# Nanobody mutations at the HicB-like antitoxin interface

A phenylalanine on a strand of the target, a HicB-like antitoxin domain-containing protein, meets three side chains of the starting nanobody at once. Neighbouring strands, loops and a helix make up the rest of the site.

Target sequence: MFIPAALHKDEHSAYGVTIPDLPGCFSCGDTVEEAVANARSAAYMHIDGMIEDGGFKNLAVSSIADLSQEPDYHGATWVMIEIDPAKISRQQIRFNVSWPQYLLDRVDEYTSANHETRSGFLAKAALLTMNQA

Starting nanobody: QVQLVESGGGLVQAGGSLRLSCAASGFLPNVVMMRWYRQAPGKEREWVAAINPQYGLTYYADSVKGRFTISRDNAKNTVYLQMNSLKPEDTAVYYCNVIDPTTPTSFPSYWGQGTQVTVSA

Predicted starting complex, target first:
């Protein structure tokens, strides 16, 4: 999934990055590439902390069109940061599923070809489906 | 007013160790990054290490990975640089840098005065 980040450069300072959908999540770097890479790492840690605190349900994604009209973001350059839902903190719960054999066979072919597990595939698919609503 | 004071520099033999400290004072409510830079005579200032204190994320220049460790003590508002296996090419003035956002698009930068590290062959 992709989330918007505000990139900016103060005179005589580093490139700064703010992630509006993760309140209080900031990062910086001496180059654009460094600042964005550091922001991605910060975003994962921020989401992980929100989950541990018990207040995180879903990552809401704001539109750049709406954000760019807010005074606090005037003059920012917008970039999209990719967040892999499978890399978010793992509390493991076991449960059972019952599927038609043809579906399980297709999933096993896909996961084998892509070096994934059934559990990893299911978690990814669930997150993608819920984020389409 | 924000002030940064480095300490712990000195003369050390190659292979030795030093621990640098940077004490930050003043109003720094949202520190996003605490960084160490160094500047050798006749060279440009170069980045050495960084820590994001909110998340504990650490970053190192390739030239110091495995030899230097950055850490922090939020109770004292202090960042440290543990320098091990020092080489003559580590000789430089070491500067502390702090970036503390005031708005989502304003990230002021603060610098210390520097502390000299000299590594003898």
């Amino acid at each position: 999934m992709f989330i918007p980040a505000a990139l900016h450069k103060d005179e005589h300072s580093a490139y700064g990055v703010t992630i509006p959908d993760l309140p209080g999540c900031f990062s910086c770097g001496d180059t654009v590439e460094e600042a964005v890479a550091n922001a991605r790492s910060a975003a994962y840690m921020h989401i992980d902390g929100m989950i541990e605190d018990g207040g995180f349900k879903n990552l809401a994604v704001s539109s750049i069109a709406d954000l760019s009209q807010e005074p606090d973001y005037h003059g920012a350059t917008w970039v999209m940061i990719e967040i892999d839902p499978a890399k978010i903190s793992r509390q493991q719960i076991r449960f059972n599923v019952s599927w038609p054999q043809y579906l399980l066979d297709r999933v096993d072919e896909y996961t084998s070809a892509n070096h994934e597990t059934r559990s990893g595939f299911l978690a990814k698919a669930a997150l993608l489906t819920m984020n389409q609503a | 007013q924000v002030q940064l004071v480095e300490s712990g520099g000195g003369l050390v033999q190659a292979g030795g160790s030093l621990r640098l400290s940077c004490a930050a004072s003043g109003f720094l409510p949202n520190v996003v990054m605490m960084r160490w830079y160094r500047q050798a005579p006749g060279k440009e200032r170069e980045w050495v290490a960084a820590i994001n204190p909110q998340y504990g994320l650490t970053y190192y220049a390739d030239s110091v990975k495995g030899r230097f460790t950055i850490s922090r003590d939020n109770a004292k508002n202090t960042v440290y640089l543990q320098m091990n296996s020092l080489k003559p090419e580590d000789t430089a003035v070491y500067y502390c840098n702090v970036i503390d956002p005031t708005t989502p698009t304003s990230f002021p930068s603060y610098w210390g005065q520097g502390t000299q590290v000299t590594v003898s062959a």

That phenylalanine is target F26, and its nanobody partners are V32, P101 and F107. Numbering is sequential along each chain and follows no antibody scheme. All structures and effects here are model-based predictions, untested by experiment. Each nanobody mutant is built on and compared with the baseline, the best design up to that point.

## P108S

P108S is predicted to bind more weakly. The CDR3 proline only brushes target D10 and S13, and serine holds no contact. The pose shifts, and nanobody F107 loses its backbone hydrogen bond to D10, so proline's rigidity may help position the loop.

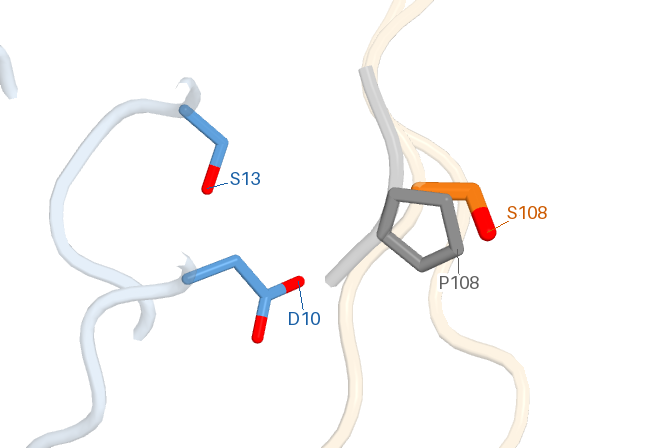
P108S beside target D10 and S13, with the old side chain gray, the new one orange and target residues blue. Throughout, dashed lines are the polar contacts of just the one model drawn; a bond that most other predictions lack is treated as absent in the text.

## Y55F+Y59E

Y55F+Y59E brings a large predicted loss. In the baseline's CDR2, Y55 lies against target C25, A42, M45 and H46 and hydrogen-bonds to H46, while Y59 rests on target N38. The mutant cannot be placed reliably. Removing the hydroxyl at 55 or trading a ring for a charge at 59 could each be responsible.

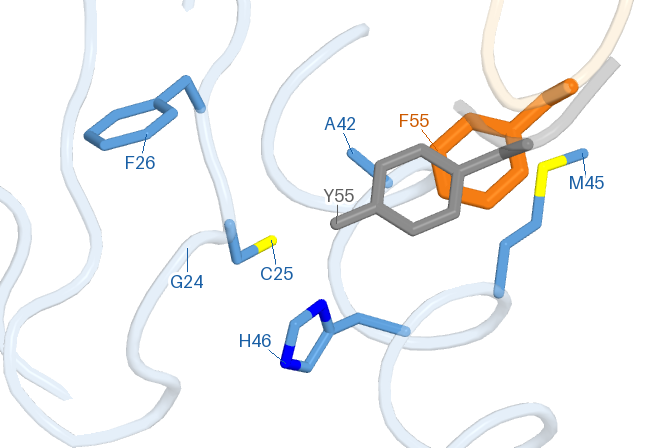
Y55F with target G24, C25, F26, A42, M45 and H46.

## V32I+S109V

Predicted affinity is lower for V32I+S109V. In CDR1, the larger I32 keeps target F26 but loses S27, and in CDR3, V109 gives up target S13. The nanobody shifts, breaking the salt bridge from its R35 and the hydrogen bond from its Y37 to target D30. The two mutations' effects cannot be separated.

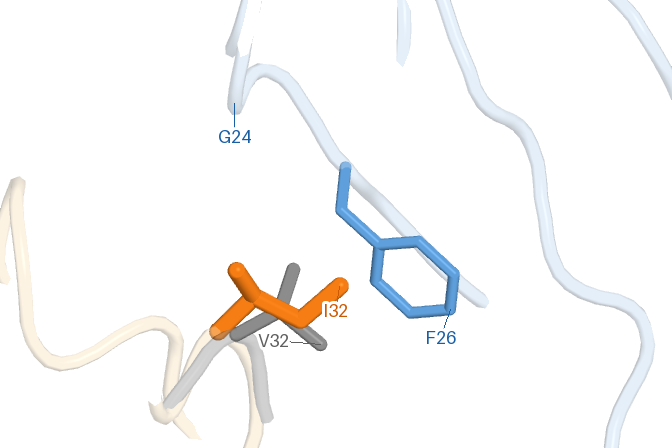
V32I near target G24 and F26, with the old nanobody laid onto the new pose.

## Y55G

Y55G is predicted to diminish binding sharply. Glycine removes both the ring packed against the target helix and the hydrogen bond to target H46, and no dependable pose remains. This single mutation suggests that the tyrosine is an anchor.

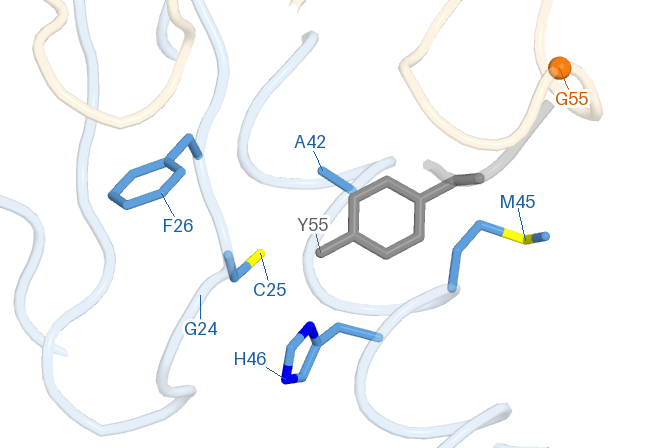
Y55G laid onto the earlier pose, with target G24, C25, F26, A42, M45 and H46.

## S109N

With S109N, predicted binding is weaker. Asparagine loses the serine's contact with target S13, and nanobody F107 loses its backbone hydrogen bonds to target D10 and S13. Valine also lost the S13 contact, so a small side chain probably fits best.

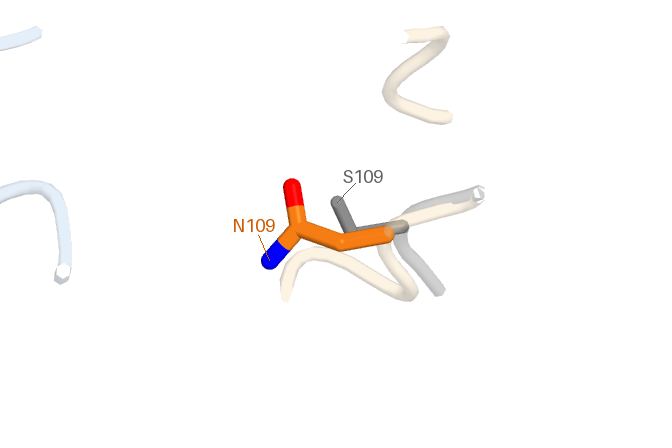
S109N, with the old nanobody laid onto the new pose and no target residue close enough to draw.

## T102K+P108R

T102K+P108R is predicted to bind more tightly and becomes the baseline. Neither CDR3 side chain does much directly: K102, like the threonine, has no steady contact, and R108 only grazes target S13. Elsewhere, nanobody S106 gains a hydrogen bond to target D10, nanobody N52 gains one to the target F26 backbone, and nanobody V32 reaches target C28, though P104 stops packing against target T18. Added positive charge may suit a site bearing D10 and D72, but no new salt bridge appears.

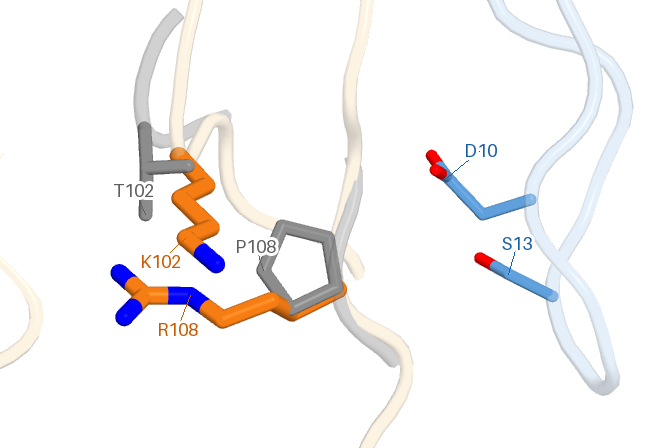
T102K+P108R with target D10 and S13.

## R108P

The reversion R108P gives much lower predicted affinity. Proline makes no steady contact, and nanobody V32, Y55 and P104 lose links to target C28, C25 and H8, respectively. Because K102 is still present, the arginine appears central to the preceding gain, although its faint contact does not explain why.

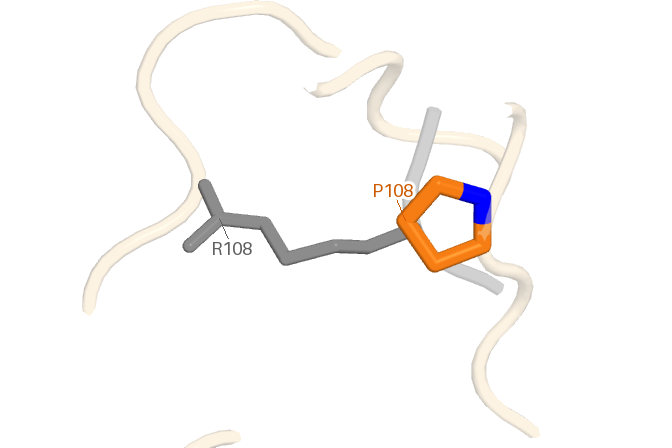
R108P, with the old nanobody laid onto the new pose and no target residue within drawing range.

## P101V

P101V is predicted to boost binding and is carried forward. Valine packs against target F26, as proline did. Further along CDR3, P104 regains its packing on target T18, while P104 and T105 lose backbone hydrogen bonds to target H8. A compact, branched side chain may keep the hydrophobic contact while letting the loop settle differently.

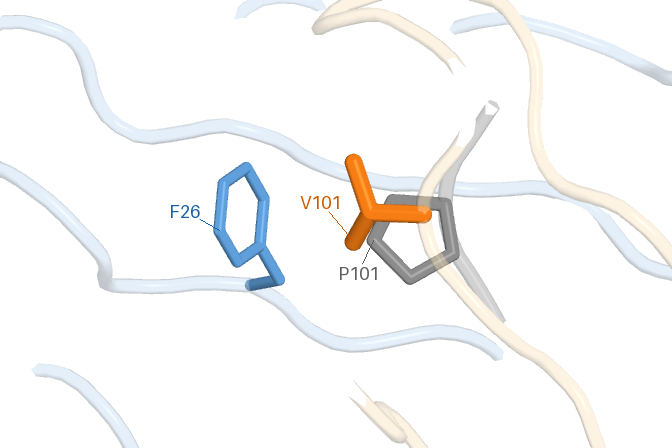
P101V beside target F26.

## M34E+V101P

M34E+V101P produces a predicted loss. Position 34 in CDR1 has no steady target contact before or after. P101 still meets target F26, and the backbone hydrogen bonds to target H8 and S13 return, so extra hydrogen bonds need not mean higher predicted affinity. Undoing the valine plausibly contributes, and glutamate might also disturb the nanobody's core.

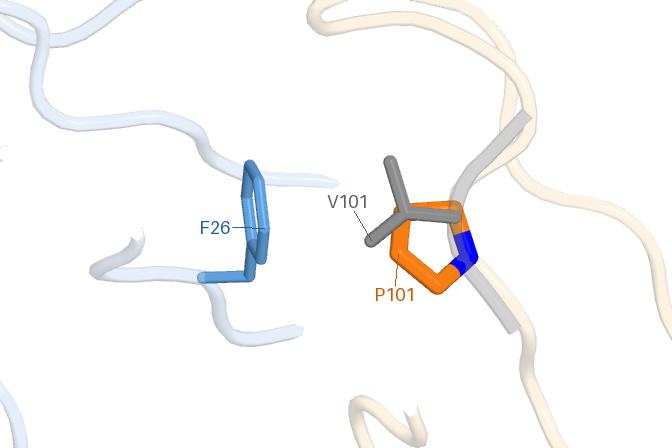
V101P beside target F26.

## N52Y+T105S

Predicted binding is far weaker for N52Y+T105S. In CDR2, Y52 packs against target S27, N38 and A42, where asparagine made only glancing contact with the site. However, its neighbours Y55 and Y59 lose target C25 and N38, suggesting crowding. In CDR3, S105 keeps target H8 and D72 but loses Y73, perhaps for want of threonine's methyl group. Either mutation could dominate.

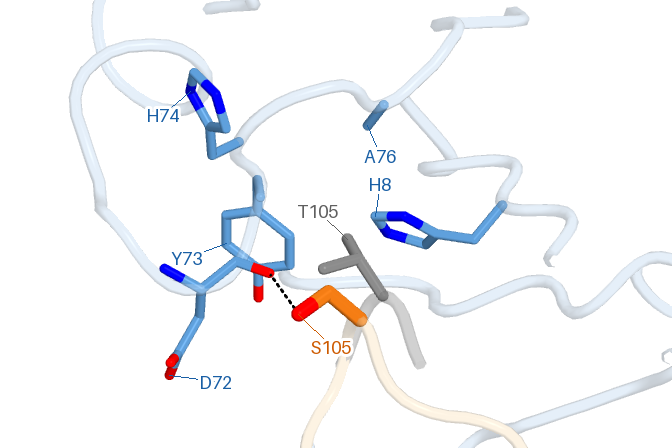
T105S with target H8, D72, Y73, H74 and A76.

## Y59A

Y59A is predicted to bind much more weakly. Alanine falls short of target N38, nanobody V32 loses target S27 and C28, and nanobody Y55 loses target C25. The tyrosine seems to brace the interface well beyond its own contact.

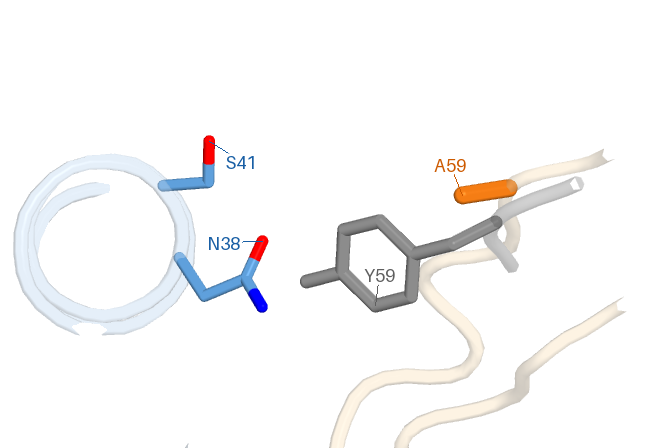
Y59A with target N38 and S41.

## I99A+F107Y

A large predicted loss follows I99A+F107Y. In the baseline's CDR3, I99 covers target C28, while F107 sits against target H8, G16 and F26 and makes a backbone hydrogen bond to D10. The mutant adopts a different pose in which neither position holds a contact. Alanine may leave a gap, or the added hydroxyl may not fit.

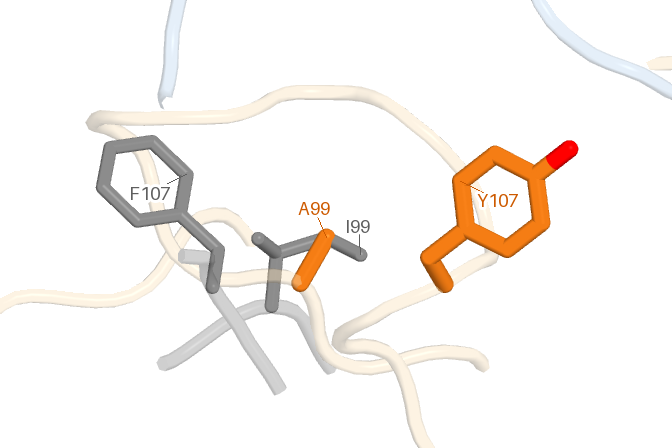
I99A+F107Y, with the old nanobody laid onto the new pose and no target residue near enough to show.

## L57K+V101L

L57K+V101L has far lower predicted affinity. Nanobody L57 normally lies along target S41, A42 and M45, and V101 on target F26, but the mutant has no trustworthy placement. Lysine brings charge to a largely nonpolar patch of helix, and leucine may be too bulky beside F26. Neither explanation is tested alone.

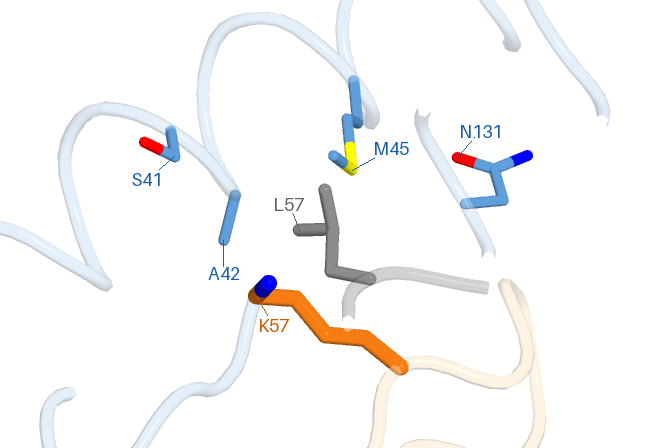
L57K with target S41, A42, M45 and N131.

## V101Y

V101Y is predicted to diminish binding greatly. Valine's packing against target F26 gives way to an uncertain pose. Alongside the proline and leucine mutants, this suggests room for only a compact side chain.

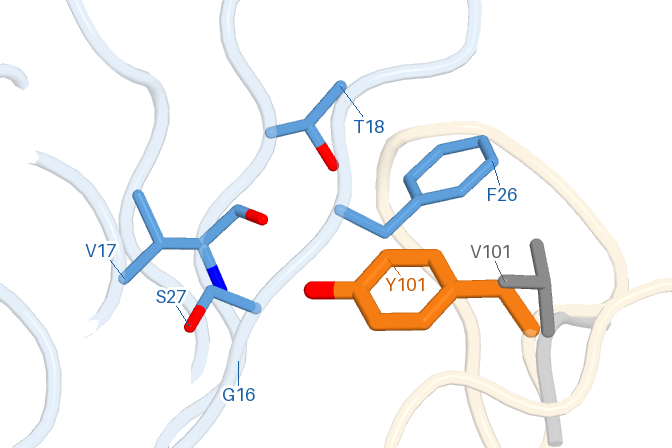
V101Y with target G16, V17, T18, F26 and S27.

## Y55P

For Y55P, predicted binding is much weaker, and no reliable pose emerges. Proline cannot reproduce tyrosine's reach across target C25, A42 and M45 or its hydrogen bond to H46, and it may also distort CDR2.

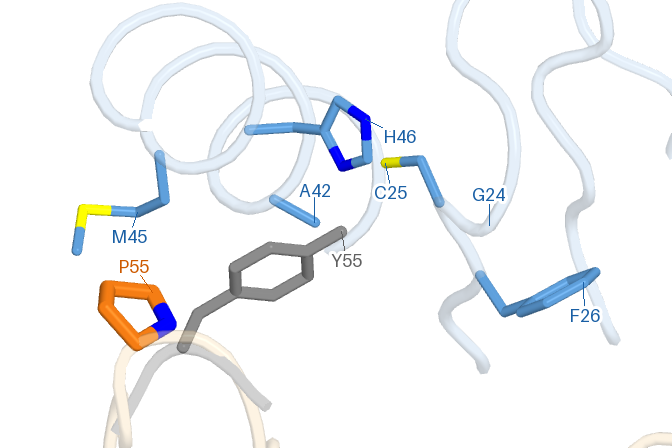
Y55P laid onto the earlier pose, with target G24, C25, F26, A42, M45 and H46.

## D100T

D100T leaves predicted affinity essentially unchanged and is not kept. Neither side chain at this CDR3 position steadily touches the target, which may explain the tolerance.

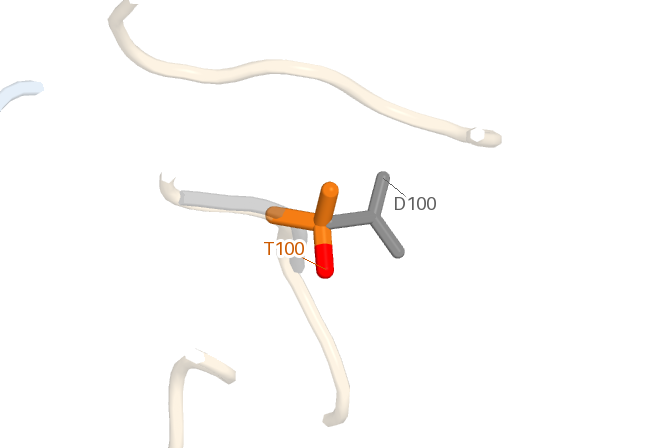
D100T, with no target residue close enough to draw.

## P101V+T102K+P108R

The best design overall carries P101V+T102K+P108R. It is predicted to bind far more tightly than the starting nanobody, with a confidently modelled interface.

Final nanobody: QVQLVESGGGLVQAGGSLRLSCAASGFLPNVVMMRWYRQAPGKEREWVAAINPQYGLTYYADSVKGRFTISRDNAKNTVYLQMNSLKPEDTAVYYCNVIDVKTPTSFRSYWGQGTQVTVSA

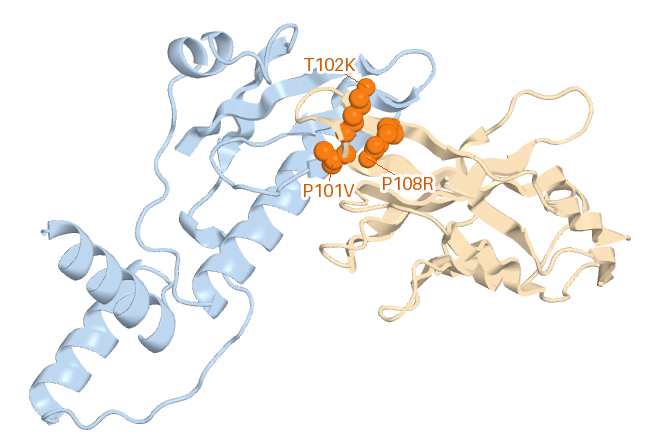
The final complex, with the target pale blue, the nanobody pale orange and the P101V+T102K+P108R side chains as orange spheres.

## What the target wants from a binder

The predictions favor hydrophobic cover over target F26 to C28, supplied by nanobody V32, M33, I99, V101 and F107, with valine the best residue tried at 101. Along the target helix, they favor tyrosines at nanobody positions 55 and 59, with nonpolar L57 between them. Nanobody R35 and Y37 provide polar partners for target D30, while P104 and T105 meet the target's D72–Y73 loop. In CDR3, arginine at 108, tested only alongside K102, and a small serine at 109 are also preferred.

The predictions argue against replacing nanobody Y55, trimming Y59, putting a large ring at 101 or enlarging 109. Charge at 57, bulk at 52, a shorter side chain at 99 and a hydroxyl on F107 also look risky, though that evidence comes only from double mutants.